How does a small helical protein grip a surface where greasy side chains sit among charged and polar ones? That was the problem posed by this site on translation initiation factor IF-3, where strands and a neighboring helix offered hydrophobic groups to cover, mixed with lysines and glutamines that need water or a polar partner.

The target sequence: MPLGDCNISTPDNKQNRKNQEIRVPRVRVIGSDGEMVGVLSRDEALAKAEEEGLDLVEIQPQADPPVCKIMDFGKFKFEQQKKANEAKKKTKQVEIKELKFRPVTDEGDYQIKLRNMRRFLEEGDKVKVNIRFRGREMSHQELGREMAARIEADLGEDIVIESRPRLEGRQMVMMIAPKKKI

The starting design, a 72-residue minibinder: SSPAERRERARLVRMMPARMLELHRAFDRGKISDRAFVRLAMEYFPYSNFYEDPEPLRDFLAELERTLEALQ

In silico complex, binder last:
């Protein structure tokens, strides 16, 4: 392809030019405070950035003269990456995490699972509670309802019960979602 | 991002230089304020370097075109 049109029209991962990488004789400078400084020589612009301990960054190389900004470019890149990551997180699909219990569950095991449920809900995921009955335990379904009630109480007010506990075959199922997730 | 999204982004990036030159010329003629010029110049900078999705560039181009049209 012709070299004459590669500066702005070519999408790539290249970093913008900064400091000594800027080779043009004059630049339009935006100060660190965001105010227009005006057109300066390259050397004047570099000196101004150096006085503040900052970078001179070429933000519009296609302009005549090119536009530069005085800023901490490392910090700027970090903040922009953080914004991009947060935008992706907002579109993340909600996962459903299944936790299995017995109608009578050992206290130590219960506390481990409770801690995991809290973590999953804090991360924005839903929790499917599966209370499995084996053998003659089916004649004591009230124990499953008691376990589900305990879980709801222990998780507190920052959750929503999307599906109340109901028996599905040999298991009692409850679906829990976080309350304050956007 | 998908290959289709990358192609659309590449297309938008190729269109942008002409529009940014129009903005610069409008600024040199005193048609837009320092503040408006700085805002748009800084907004384009993040889109050109850190995003692979075409949607932010499409939205910015639409705003830029509306701004330039309003100066006619």
């Amino acid at each position: 392809m012709p070299l004459g049109d590669c500066n702005i029209s070519t999408p790539d991962n290249k970093q913008n030019r900064k400091n000594q990488e800027i080779r043009v004789p004059r630049v339009r400078v935006i100060g660190s405070d965001g105010e227009m400084v005006g057109v300066l020589s390259r050397d004047e612009a570099l000196a101004k950035a150096e006085e503040e301990g900052l970078d001179l960054v070429e933000i519009q190389p296609q302009a005549d003269p090119p536009v530069c900004k005085i800023m901490d470019f490392g910090k700027f890149k970090f903040e922009q990456q953080k914004k991009a990551n947060e935008a992706k997180k907002k579109t993340k699909q909600v996962e459903i995490k299944e936790l299995k219990f017995r109608p009578v569950t050992d206290e130590g095991d219960y506390q481990i699972k409770l801690r995991n449920m809290r973590r999953f809900l804090e991360e924005g995921d839903k929790v499917k509670v599966n209370i499995r009955f084996r053998g003659r335990e089916m004649s004591h379904q009230e124990l499953g309802r008691e376990m589900a009630a305990r879980i709801e109480a222990d998780l507190g007010e920052d959750i929503v019960i999307e599906s109340r506990p109901r028996l599905e075959g040999r298991q009692m199922v409850m679906m829990i979602a976080p309350k304050k997730k956007i | 991002s998908s290959p289709a999204e990358r192609r659309e982004r590449a297309r938008l990036v190729r269109m942008m230089p002409a529009r940014m030159l129009e903005l610069h010329r409008a600024f040199d003629r005193g048609k837009i304020s320092d503040r408006a010029f700085v805002r748009l110049a800084m907004e384009y900078f993040p889109y050109s370097n850190f995003y692979e999705d075409p949607e932010p560039l499409r939205d910015f181009l639409a705003e830029l075109e509306r701004t330039l049209e309003a100066l006619q």

All structures and binding effects described here were predicted by computer, not measured.

At the start, the binder's second helix lay across target strand residues I30, I59 and V67 and target helix residues F73 and F76. Its first helix added a salt bridge between binder D28 and target R28. Each variant was built on, and compared with, the best design so far, called the baseline.

## V13I

V13I, in the binder's first helix, left the ranking essentially unchanged. Valine had only grazed target P11, and the slightly larger isoleucine found no lasting partner, so there was probably little to lose. The starting design remained the baseline.

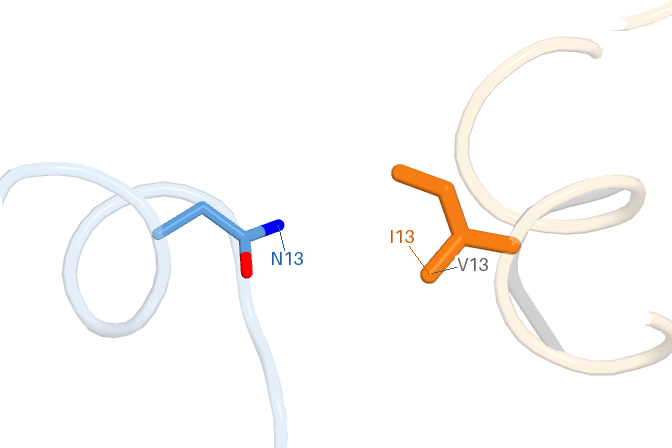
V13I near target N13, with the old binder overlaid on the new pose, the old side chain in gray, the new one in orange and the target in blue. In every panel, a dashed line is a polar contact in that particular model; the discussion ignores those that don't recur across predictions.

## A41L/D53N

The pair A41L/D53N outperformed the baseline in silico by a wide margin. In the second helix, alanine had scarcely reached target I59 and Q60, whereas leucine nestled against target I59 and V67. Binder M42 and P46 also gained contact with target F76. In the following loop, binder D53 had lacked a steady partner, and asparagine brushed target T91.

Filling a hydrophobic gap over the strands was a plausible explanation, though this variant alone could not divide the credit. Both mutations entered the new baseline.

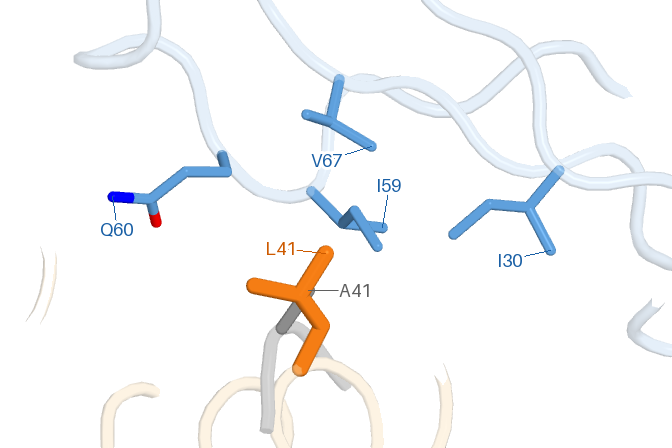
A41L with target I30, I59, Q60 and V67.

## S1Q

The predicted effect of S1Q, at the binder's N-terminus, was negative. Serine's faint contact with target Q93 disappeared, but so marginal a change did not readily explain the drop. Serine stayed.

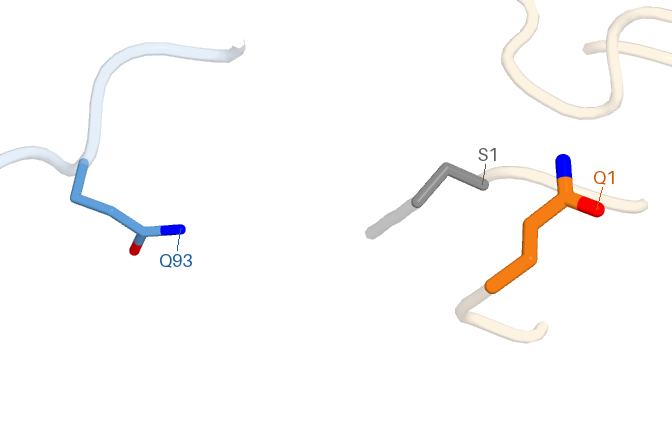
S1Q with target Q93.

## F45V

F45V was expected to reduce affinity sharply. From the second helix, phenylalanine had spanned target N16, I59, F73 and F76, while valine reached only I59 and F76. The binder shifted: its P46 traded target F76 and Q80 for K83, and its F50 lost target K77. Valine is hydrophobic, but it was probably too small to fill the space between strand and helix. The mutation was dropped.

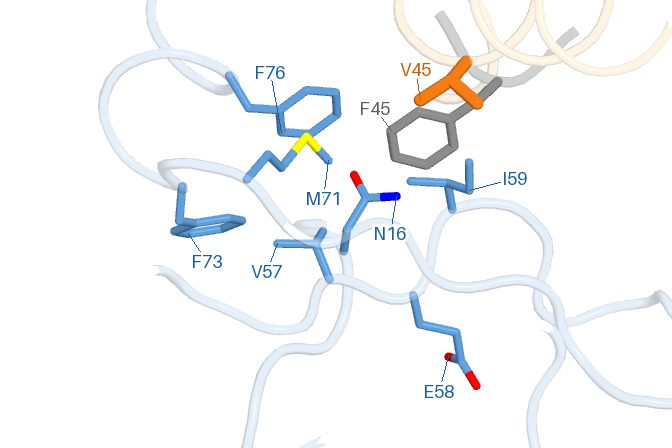
F45V among target N16, I59, M71, F73 and F76.

## Y51F

Y51F ranked about level with the baseline. Tyrosine, in the loop after the second helix, had rested against target K83 and A84, and phenylalanine kept both while adding A87. The ring apparently did the work without needing its hydroxyl. With no clear gain, tyrosine was retained.

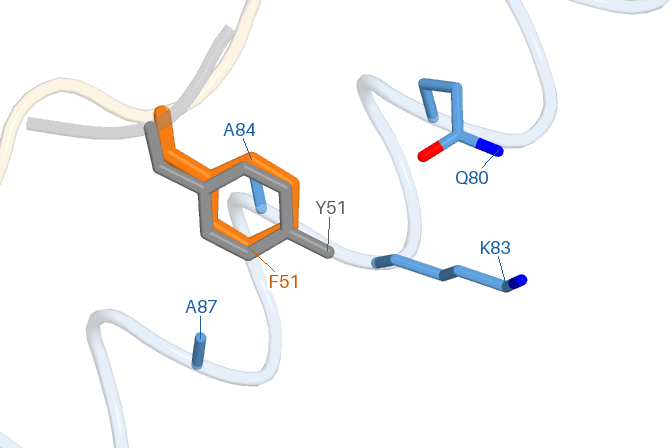
Y51F beside target Q80, K83, A84 and A87.

## N53D

N53D, which restored the original loop residue, had a neutral predicted effect. A glancing contact with target T91 gave way to an equally light one with target K88. Because this variant differed from the start only by A41L, it pointed to the leucine as the source of the earlier large gain. The baseline kept N53.

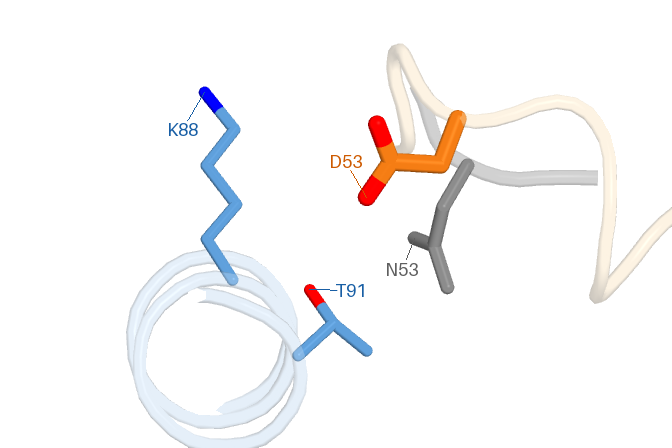
N53D with target K88 and T91.

## M42Q/F45S

Together, M42Q/F45S ranked far lower than the baseline. In the second helix, methionine had lain against target K69 and F76; glutamine kept K69 and hydrogen-bonded to it, but lost F76. Serine replaced the ring's broad packing with a mere brush against target N16.

The binder moved, bringing its Y47 onto target K14, Q15 and N16, while its L41 lost target I59 and its P46 lost target F76 and Q80. The new contacts apparently could not repay the lost hydrophobic burial, though neither mutation's share was isolated. Neither was kept.

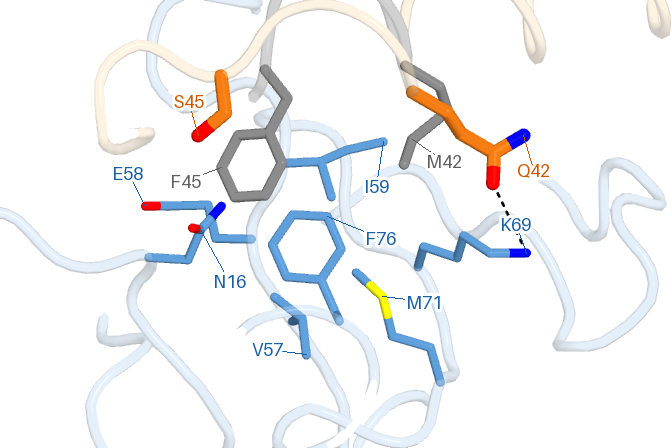
M42Q/F45S with target N16, I59, K69, M71 and F76.

## D34N/L41F

D34N/L41F underperformed badly in silico and was discarded. In the baseline's second helix, D34 had leaned on target M36, and L41 on target I59 and V67. The variant could not be placed reliably on the target, so its contacts were unknown. Phenylalanine may have been too bulky for the space that leucine filled, but removing the charge at binder position 34 could also have mattered.

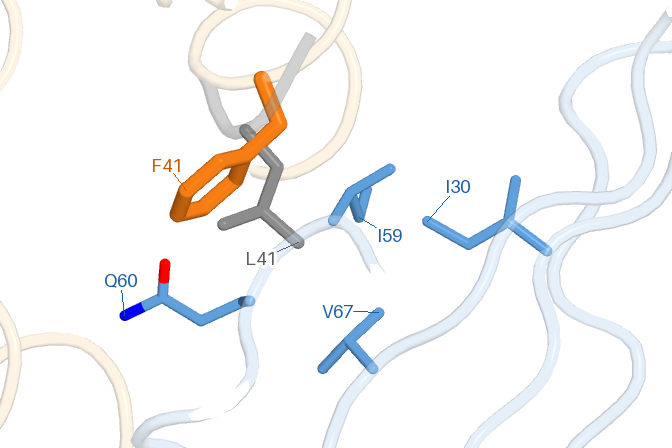
L41F, overlaid on the earlier design's pose, with target I30, I59, Q60 and V67.

## S1A

S1A made no appreciable difference to predicted affinity and was not adopted. Like glutamine, alanine gave up the light touch between the binder's terminus and target Q93. Losing that contact was therefore unlikely to explain the S1Q result.

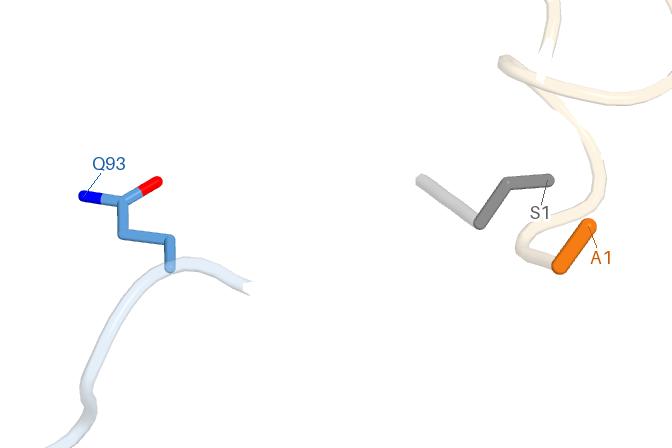
S1A with target Q93.

## F45T

For F45T, the predicted effect was strongly negative. Threonine made a hydrogen bond to the backbone of target I59, but surrendered the ring's packing with target N16, I59, F73 and F76. As the binder repositioned, its M42 gained target I59, while its P46 and F50 lost target F76 and K77, respectively. A hydrogen bond seemed poor compensation for a buried aromatic ring, and the baseline stood.

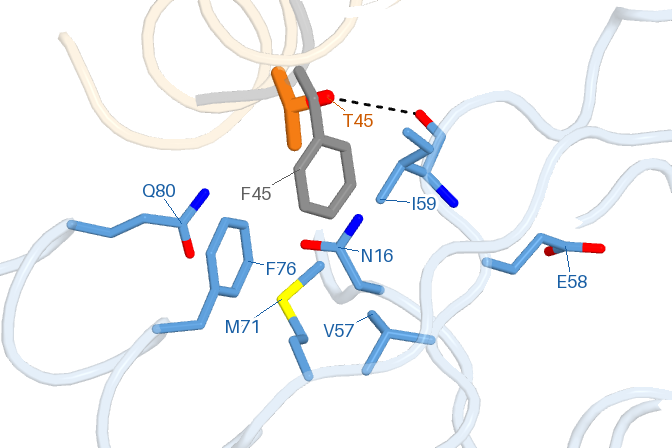
F45T with target N16, V57, E58, I59 and F76.

## V38I/F45L

V38I/F45L, both in the second helix, ranked lower than the baseline. Isoleucine kept valine's contact with target I30 and added M36. Leucine held target I59 and F76 but missed N16 and F73. The setback was milder than with valine or threonine at binder position 45, perhaps because leucine preserved more hydrophobic bulk, although V38I could have contributed in either direction. The pair was set aside.

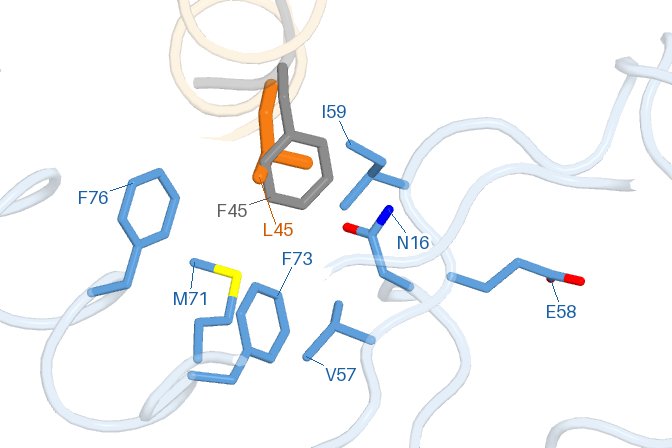
F45L among target N16, I59, M71, F73 and F76.

## E52S

E52S was expected to reduce affinity. Glutamate, in the loop after the second helix, had formed a salt bridge with target K88, whereas the short, neutral serine made no stable contact. The lost charge pairing was the likely cost, and glutamate remained.

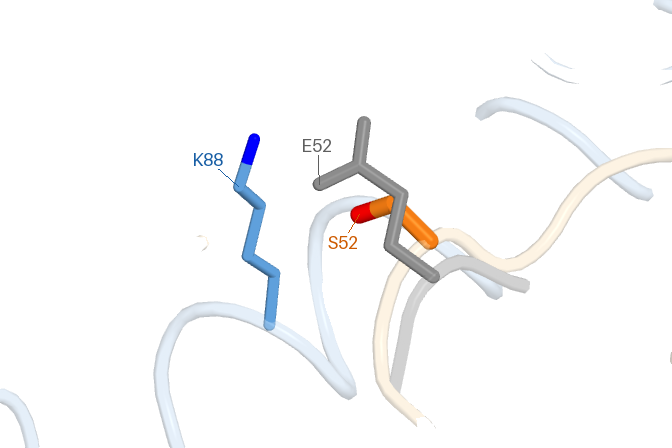
E52S with target K88.

## S48R

S48R was expected to enhance affinity. Serine, in the second helix, had made no consistent contact, and arginine only skimmed target P11. Its greater reach or positive charge may have helped, but the contacts did not establish why. This variant became the baseline.

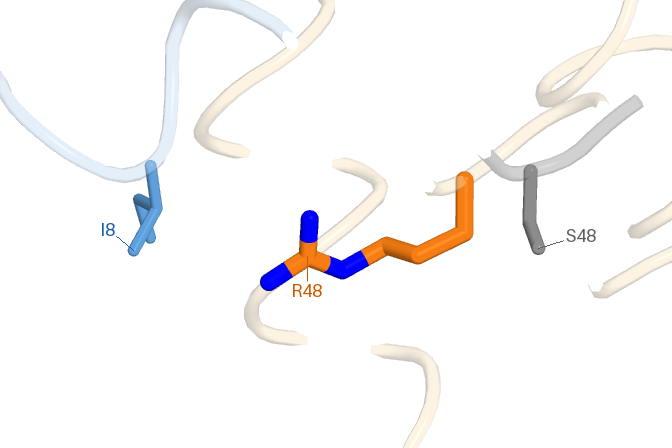
S48R with target I8.

## R9W/F45K

R9W/F45K ranked far below the new baseline. From the first helix, R9 had hydrogen-bonded to the backbone of target I8 and T10 and lain against T10 and P11. Binder F45 had occupied its niche among target N16, I59, F73 and F76.

No trustworthy arrangement emerged for the variant. Tryptophan cannot reproduce arginine's hydrogen bonding, and lysine would bring a charge into largely hydrophobic surroundings, so either or both could have been responsible. Neither was carried forward.

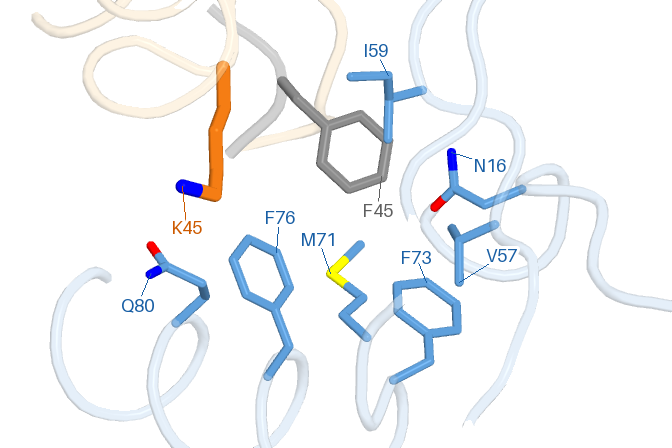
F45K, overlaid on the earlier design's pose, with target N16, I59, F73 and F76.

## P17E

P17E, in the first helix, roughly matched the baseline in silico. Proline and glutamate both just reached target Q62. Elsewhere, binder M20 gained a backbone hydrogen bond to target Q60 and binder L21 settled against target Q62, while binder Y51 lost target K83 and A87. These changes may have offset one another, and proline stayed.

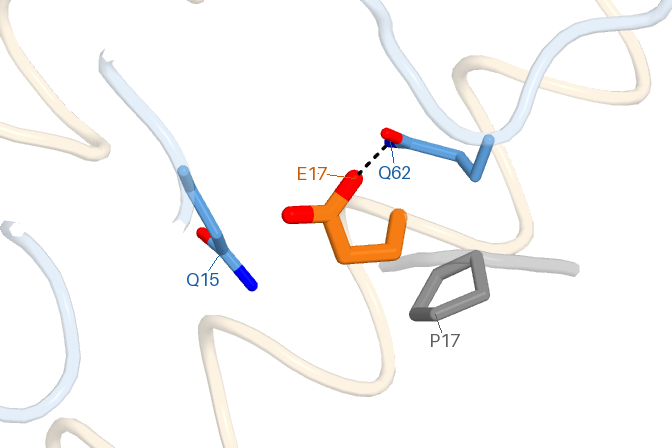
P17E with target Q15 and Q62.

## The resulting design

The best design was A41L/S48R/D53N, which ranked far higher than the start and had a confidently predicted interface.

Its sequence: SSPAERRERARLVRMMPARMLELHRAFDRGKISDRAFVRLLMEYFPYRNFYENPEPLRDFLAELERTLEALQ

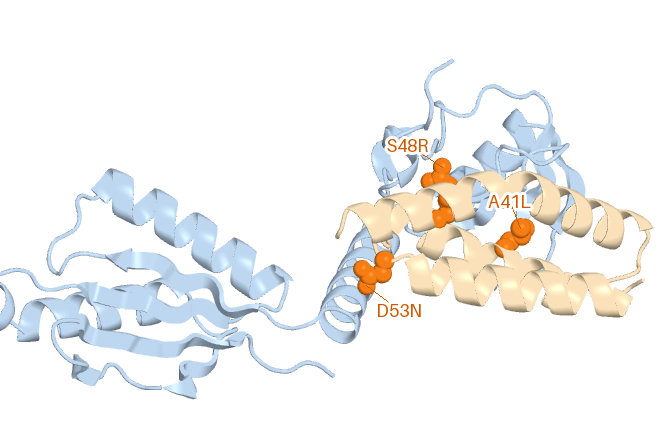
The final complex, with the target in pale blue, the binder in pale orange and the side chains changed by A41L/S48R/D53N as orange spheres.

The predictions favored a hydrophobic center on the binder's second helix. Position 45 was best served by a large aromatic side chain bridging target I59, F73 and F76, and position 41 by leucine, a medium-sized aliphatic residue reaching target I59 and V67. Binder V38, M42, P46 and F50 extended that packing.

Around this center, the predictions favored an acidic residue at binder position 52 to pair with target K88 and, for unclear reasons, arginine over serine at position 48. Either aromatic ring tested served at position 51. Binder R9 and D28 supplied further polar contacts, though neither was tested alone.

The clearest thing to avoid was a smaller or more polar residue at binder position 45, since every variant that replaced its phenylalanine ranked lower. Extra bulk at position 41 was also suspect, although that warning rested on a double mutation.